Nanobody mutations at a helix-and-strand surface of a RelE/ParE toxin

The surface covered by this nanobody lay across helices, strands and neighbouring loops of its target, a type II toxin-antitoxin system RelE/ParE family toxin. It mixed hydrophobic side chains with acidic and basic ones.

Target sequence: MSGTWSLELTPRVFKQLKKLDKPVARRVLDELEKLVDSEYPQSHCKALTGNYSGLWRYRVGSYRVILDIDQGKLVLLALEVGHRSTNHR

Starting nanobody: EVQLVESGGGVVQPGGSLRLSCAASGFTLSGKRMSWVRQAPGKGPEWVSSIWVEFDYAMYADSVKGRFTISRDNSKNTLYLQMNSLRPEDTALYYCAKDAHRGNPDDRSSQGTLVTVSS

A model of the two together, with the target as the first chain:
């Protein structure tokens, strides 16, 4: 099947997006949907280390999204959305 | 039990309009990405439009942009597709789906509603 990734949001991420101004939340969603449609989603993300080993970071303007990228199921699962300065740990 | 029931299809001349409905039960539309998918005779499923309901964020296939509008009424738990300026190539079985999107239109799990555009 041609690169058919799915975007999934955890309840945590849904709550985090609801707290953002609507235009910001829509921009984050727009960029995540574009990431899902790209040929190689991982190439746009940074692999994380330490306590986040096995996860990925995707930047959207002043925000970052922590992702679980499941190659077997072709699922991008958004686990956390936050302002870049709060996600540095 | 999750159920999706489509309605509003029919036969219409080119240039005409139809409004499709998708009544959902067993889950609420809010908190979901909902989609319209169509399947023409002898063809595979084709994604038409999606909406992240909570954020009112809609996306459309290039072939329908400017002609179709996805919407919903959360109090009726119902998804809609307003189809304007219909063309013969829009002829298809239309169905709604949970979690389908541009890169992965889901297989049909409901009856759908047939739209036929012919003179």
């Amino acid at each position: 099947m041609s690169g058919t990734w799915s975007l999934e949001l955890t309840p945590r991420v849904f709550k985090q997006l609801k707290k953002l101004d609507k235009p910001v939340a829509r921009r984050v969603l727009d960029e995540l949907e574009k990431l899902v449609d790209s040929e190689y989603p991982q190439s746009h993300c940074k692999a994380l280390t330490g306590n986040y080993s096995g996860l990925w970071r995707y930047r959207v303007g002043s925000y970052r999204v922590i992702l679980d990228i499941d190659q077997g199921k072709l699922v991008l699962l958004a686990l956390e959305v936050g302002h870049r300065s709060t996600n540095h740990r | 039990e999750v159920q999706l029931v489509e309605s509003g299809g029919g036969v219409v001349q080119p240039g005409g309009s139809l409004r499709l409905s998708c009544a959902a039960s067993g889950f609420t539309l809010s908190g979901k990405r909902m989609s319209w998918v169509r399947q023409a005779p002898g063809k595979g499923p084709e994604w038409v439009s999606s909406i992240w309901v909570e954020f009112d964020y809609a996306m459309y296939a290039d072939s329908v942009k400017g002609r179709f509008t996805i919407s919903r009424d959360n109090s009726k738990n119902t998804l809609y597709l307003q189809m304007n300026s219909l063309r013969p190539e829009d002829t298809a079985l239309y169905y709604c789906a949970k979690d389908a999107h541009r890169g992965n239109p889901d297989d049909r799990s409901s009856q759908g509603t047939l739209v036929t555009v012919s003179s």

Numbering ran sequentially along each chain, not by an antibody scheme. All structures were computed, and every effect came from comparing predicted interfaces rather than from measurement.

1. The first round mutated binder Arg33 to Tyr and His101 to Gly, and the predicted effect was negative. Neither the variant nor the start could be placed reliably on the target, so contacts offered no explanation. The start remained the current lead.

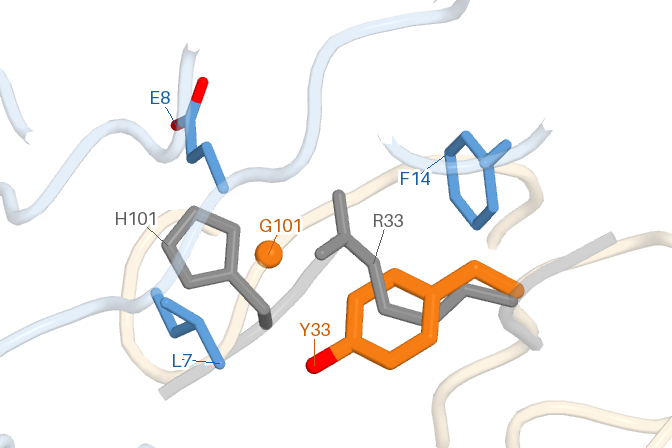
Arg33 to Tyr and His101 to Gly (old side chains gray, new orange) near target Leu7, Glu8 and Phe14 (blue), with the old binder overlaid on the new pose. Throughout, dashed lines are the polar contacts of just the one model drawn; only those that persist from model to model count as bonds in the text.

2. Arg33 to Tyr alone was predicted to be strongly beneficial and was kept. The binder now had a credible pose, although Tyr33 only grazed target Glu33, too little to explain the gain. Comparison with round 1 implicated Gly101 in that earlier loss.

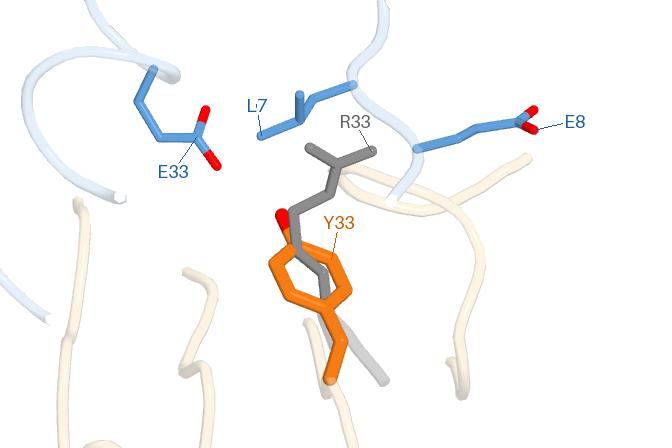
Arg33 to Tyr beside target Leu7, Glu8 and Glu33.

3. Pairing Trp52 to Tyr with Glu54 to Tyr had a large negative predicted effect. Trp52 had rested on target Leu9 and Leu29 and hydrogen-bonded to Glu33, while binder Glu54 had formed a salt bridge with target Lys22. The variant's placement was uncertain, and neither mutation could be blamed separately.

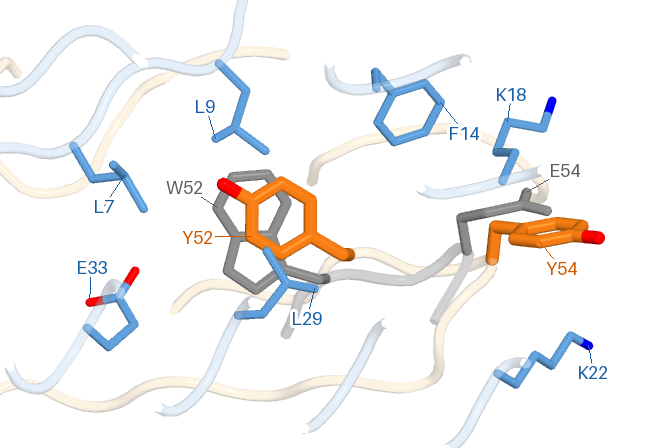
Trp52 to Tyr and Glu54 to Tyr among target Leu9, Phe14, Lys18, Lys22, Leu29 and Glu33.

4. Lys32 to His with Glu54 to Tyr was predicted to be beneficial and became the current lead. Binder position 54 gave up its salt bridge and its packing on target Phe14, but lay against Lys18 and Lys22, its backbone still bonded to Lys22. Aromatic rings can pack well along lysine's hydrocarbon stem. Neither residue at binder position 32 made a lasting contact, yet the credit could not be divided.

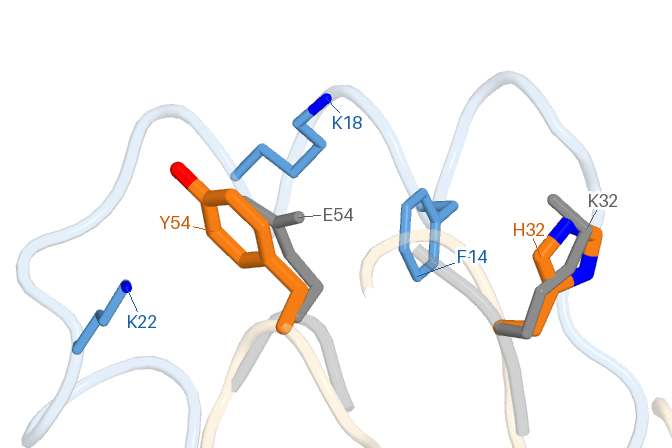
Lys32 to His and Glu54 to Tyr, with target Phe14, Lys18 and Lys22.

5. Arg102 to Tyr was predicted to be strongly deleterious. The arginine had formed salt bridges with target Glu33 and Asp37, and no dependable pose remained without it. A neutral ring presumably could not replace a positive charge beside this acidic patch.

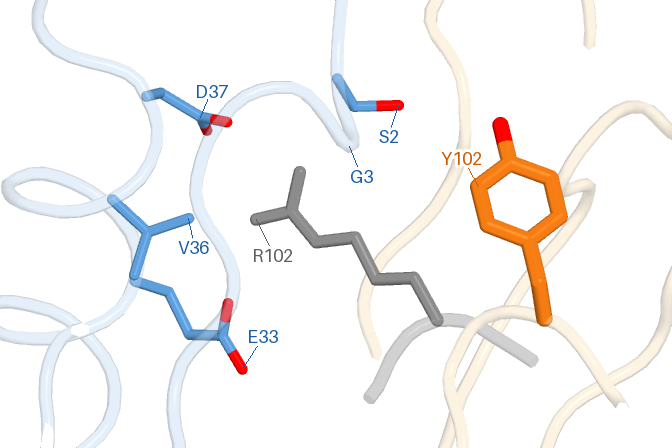
Arg102 to Tyr near target Glu33, Val36 and Asp37, with the variant overlaid on the earlier pose.

6. Tyr33 to Arg, a reversal of round 2, had a positive predicted effect and was carried forward. Where tyrosine had brushed target Glu33, arginine hydrogen-bonded to the Leu7 backbone. Binder His101 left target Leu7 and Glu33 and gained a bond to the Lys73 backbone. Binder Trp52 added packing on target Leu7, as did binder Tyr57 on target Glu33. The preferred residue apparently depended on the mutations acquired in round 4.

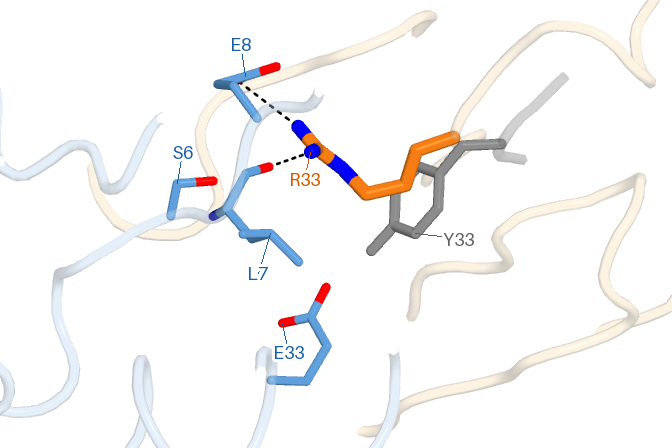
Tyr33 to Arg beside target Ser6, Leu7, Glu8 and Glu33.

7. For Met59 to Asp, the predicted effect was strongly negative. Methionine had packed against target Glu33, whereas aspartate brought a like charge close, probably causing repulsion. Binder Trp52 also lost target Leu7, and binder His101 lost its backbone partners, target Lys73 and Leu74.

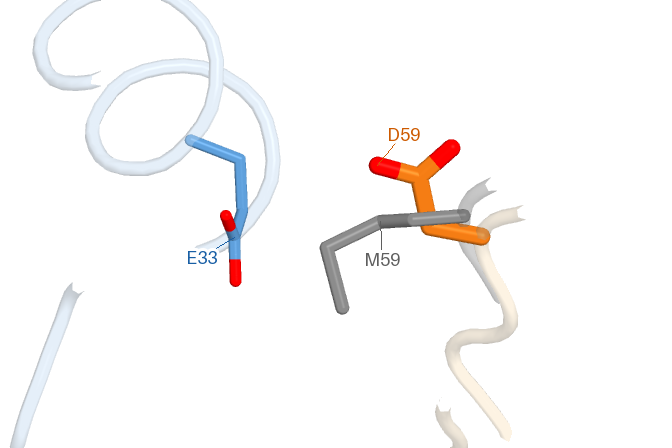
Met59 to Asp next to target Glu33.

8. Trp52 to Phe together with Arg102 to Gln was predicted to be highly deleterious, leaving the pose unresolved. Phenylalanine lacks the ring NH with which tryptophan could bond to target Glu33, and glutamine lacks the charge for the salt bridge to target Asp37. Either loss may have mattered.

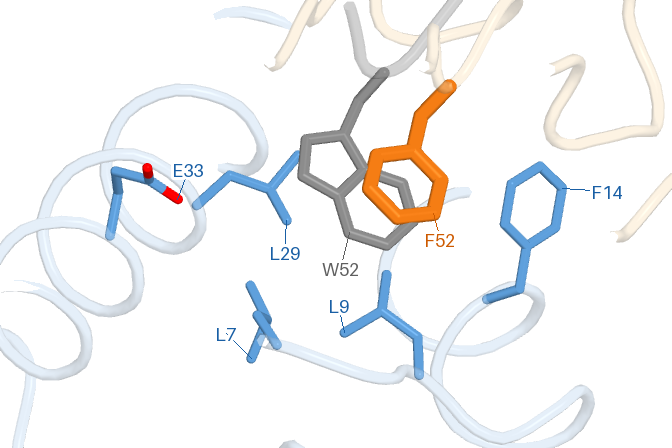
Trp52 to Phe among target Leu7, Leu9, Phe14, Leu29 and Glu33.

9. Mutating Tyr54 to Trp and Phe55 to Met gave a large negative predicted effect. In the current lead, Tyr54 lay on target Phe14, Lys18 and Lys22, while binder Phe55 nestled among target Phe14, Leu17, Lys18, Ala25 and Leu29. Reshaping both together may have spoiled this fit, since no reliable placement emerged.

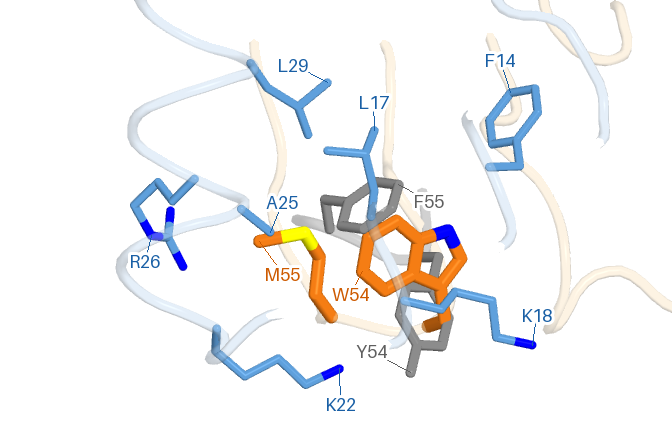
Tyr54 to Trp and Phe55 to Met against target Phe14, Leu17, Lys18, Lys22, Ala25 and Leu29.

10. Tyr57 to His was predicted to be strongly deleterious. Histidine retained packing and a hydrogen bond with target Asp30 but traded Leu29 and Glu33 for Arg26, suggesting that the smaller ring covered the helix less well. Binder Arg33 switched from target Leu7 to a salt bridge with Glu33, and binder His101 released target Lys73 and Leu74.

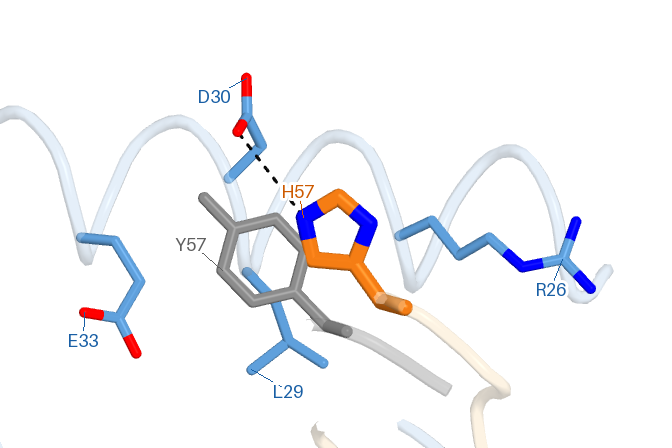
Tyr57 to His beside target Arg26, Leu29, Asp30 and Glu33.

11. A large negative predicted effect followed Gly31 to Leu. Leucine packed against target Phe14, which glycine had only skimmed. However, binder Arg33 again left target Leu7 for Glu33, binder Tyr57 lost target Glu33, and binder His101 lost target Lys73. The added bulk seemed to displace the wider interface.

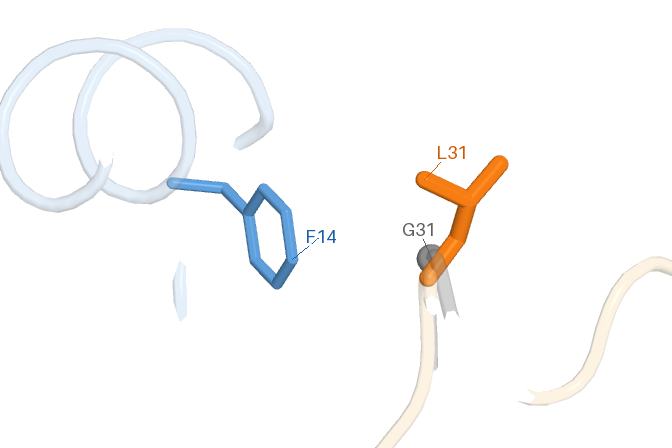
Gly31 to Leu next to target Phe14.

12. Phe55 to Thr plus Arg102 to Lys was predicted to be highly deleterious, with no trustworthy pose. Threonine was probably too small for the hydrophobic site, and lysine, though still positive, may have met target Asp37 differently. Their contributions were not separable.

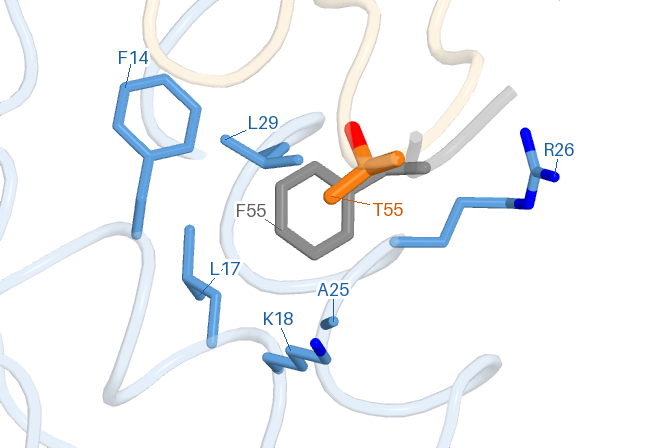
Phe55 to Thr among target Phe14, Leu17, Lys18, Ala25, Arg26 and Leu29.

13. The predicted effect of Gly103 to Asn was negative. Glycine had scarcely reached target Thr4, whereas asparagine packed against Thr4 and Trp5 and hydrogen-bonded to Ser6 and the backbones of Thr4, Lys73 and Leu74. Meanwhile binder His101 lost target Lys73 and Leu74, and binder Trp52 lost target Leu7. The new contacts apparently did not repay those displaced.

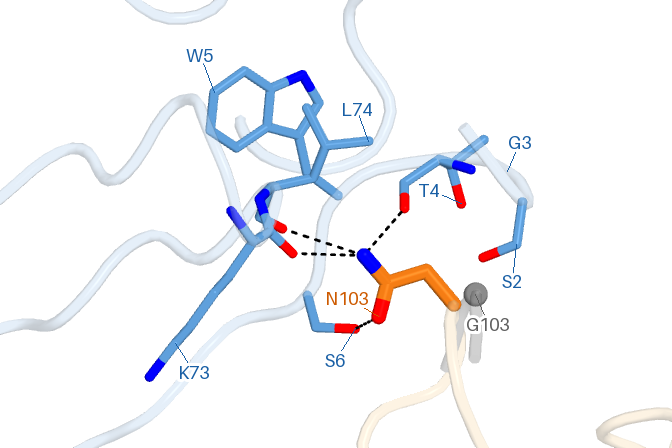
Gly103 to Asn near target Thr4, Trp5, Ser6, Lys73 and Leu74.

14. His101 to Tyr was predicted to be strongly deleterious. Histidine had rested on target Trp5 and Ser6 and bonded to the Lys73 and Leu74 backbones, but tyrosine kept only the Ser6 packing. Together with the glycine result, this suggested a preference for histidine's compact, hydrogen-bonding ring.

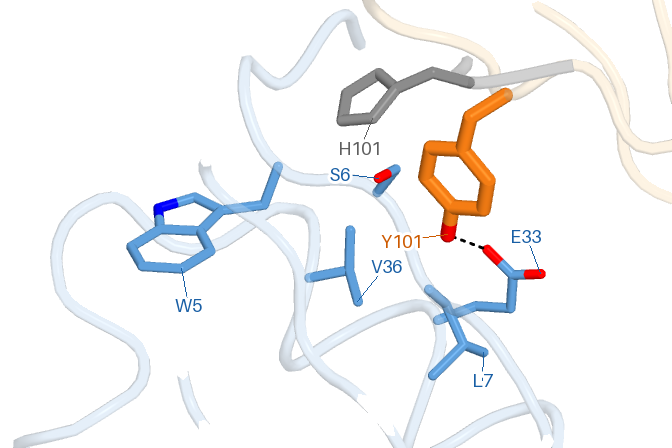
His101 to Tyr near target Trp5, Ser6 and Leu7, with the old binder overlaid on the new pose.

15. Changing Asp99 to Phe had a strongly negative predicted effect. Neither residue touched the target consistently, yet binder His101 lost its bonds to target Lys73 and Leu74, and the backbone of binder Arg102 lost its bond to target Ser6. Asp99 may have supported the shape of their loop.

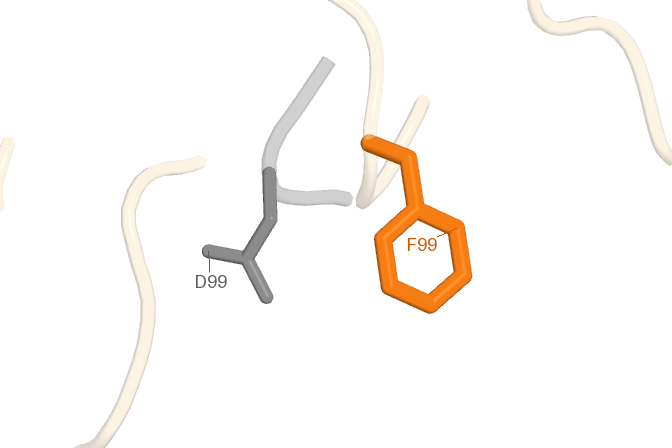
Asp99 to Phe, with no target residue close enough to draw.

16. Phe55 to Met, now alone, was predicted to be highly deleterious. As in round 9, the binder found no convincing position. Methionine is hydrophobic but flexible, and probably could not reproduce the broad ring's fit between target Phe14, Leu17, Ala25 and Leu29.

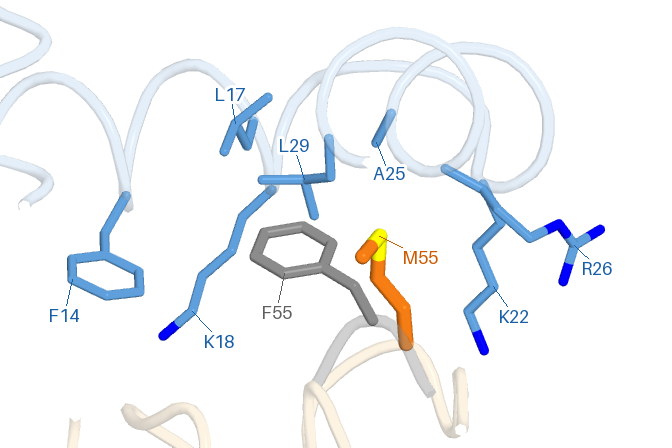
Phe55 to Met among target Phe14, Leu17, Lys18, Ala25 and Leu29.

17. With Tyr54 to Phe, the predicted effect was negative. The ring stayed on target Lys18 and Lys22, but packing on Phe14 and the bond to Lys22 disappeared. Because that bond came from the binder's backbone, the hydroxyl presumably helped indirectly by positioning the residue.

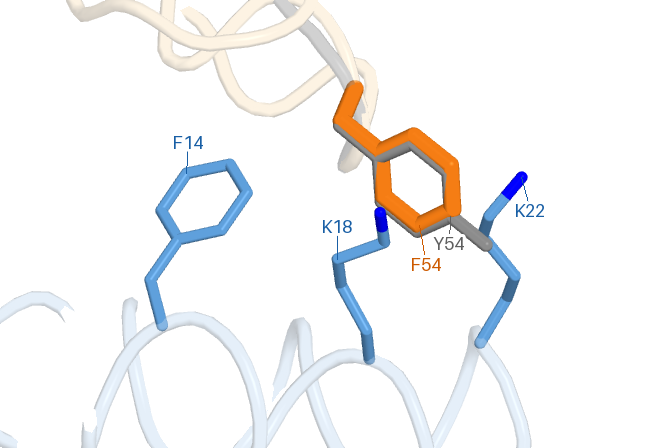
Tyr54 to Phe beside target Phe14, Lys18 and Lys22.

18. Ser30 to Ile combined with Trp52 to Tyr was predicted to be strongly deleterious. Isoleucine lost serine's faint contact with target Phe14. Tyr52 kept target Leu9, Leu29 and the Glu33 hydrogen bond, but packed on Glu33 in place of Leu7. Binder His101 and Arg102 also lost hydrogen bonds. The smaller ring was a plausible cause, though it was not tested alone.

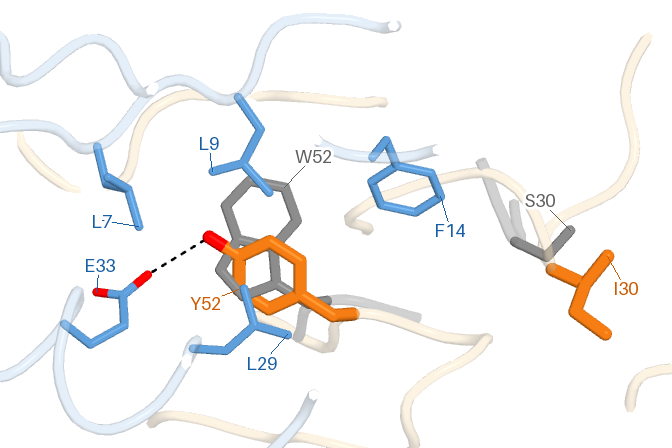
Ser30 to Ile and Trp52 to Tyr, with target Leu7, Leu9, Phe14, Leu29 and Glu33.

The best design overall came from round 6. It differed from the start only by Lys32 to His and Glu54 to Tyr, yet was predicted to be far better, with a confidently modelled interface.

Final nanobody: EVQLVESGGGVVQPGGSLRLSCAASGFTLSGHRMSWVRQAPGKGPEWVSSIWVYFDYAMYADSVKGRFTISRDNSKNTLYLQMNSLRPEDTALYYCAKDAHRGNPDDRSSQGTLVTVSS

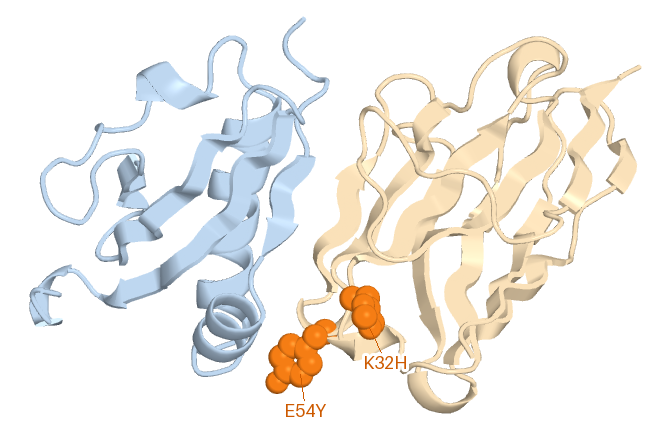
The final complex, with the target pale blue, the binder pale orange and side chains differing from the start as orange spheres.

Against the target's helices, the predictions favored a set of binder aromatics. These were Trp52 spanning leucines and bonding to target Glu33, Tyr54 along the lysines, Phe55 in the hydrophobic patch around target Phe14, and Tyr57 reaching target Leu29 and Asp30. Beside target Glu33, uncharged binder Met59 was preferred to an acid.

Elsewhere they favored polar partners: binder Arg33 for the target's Leu7 backbone once His32 and Tyr54 were in the binder, binder His101 for the target's Lys73 and Leu74 backbones, and positive binder Arg102 for target Asp37. They disfavored shrinking the aromatics or adding bulk at binder positions 31, 99 and 103, even where that created new contacts.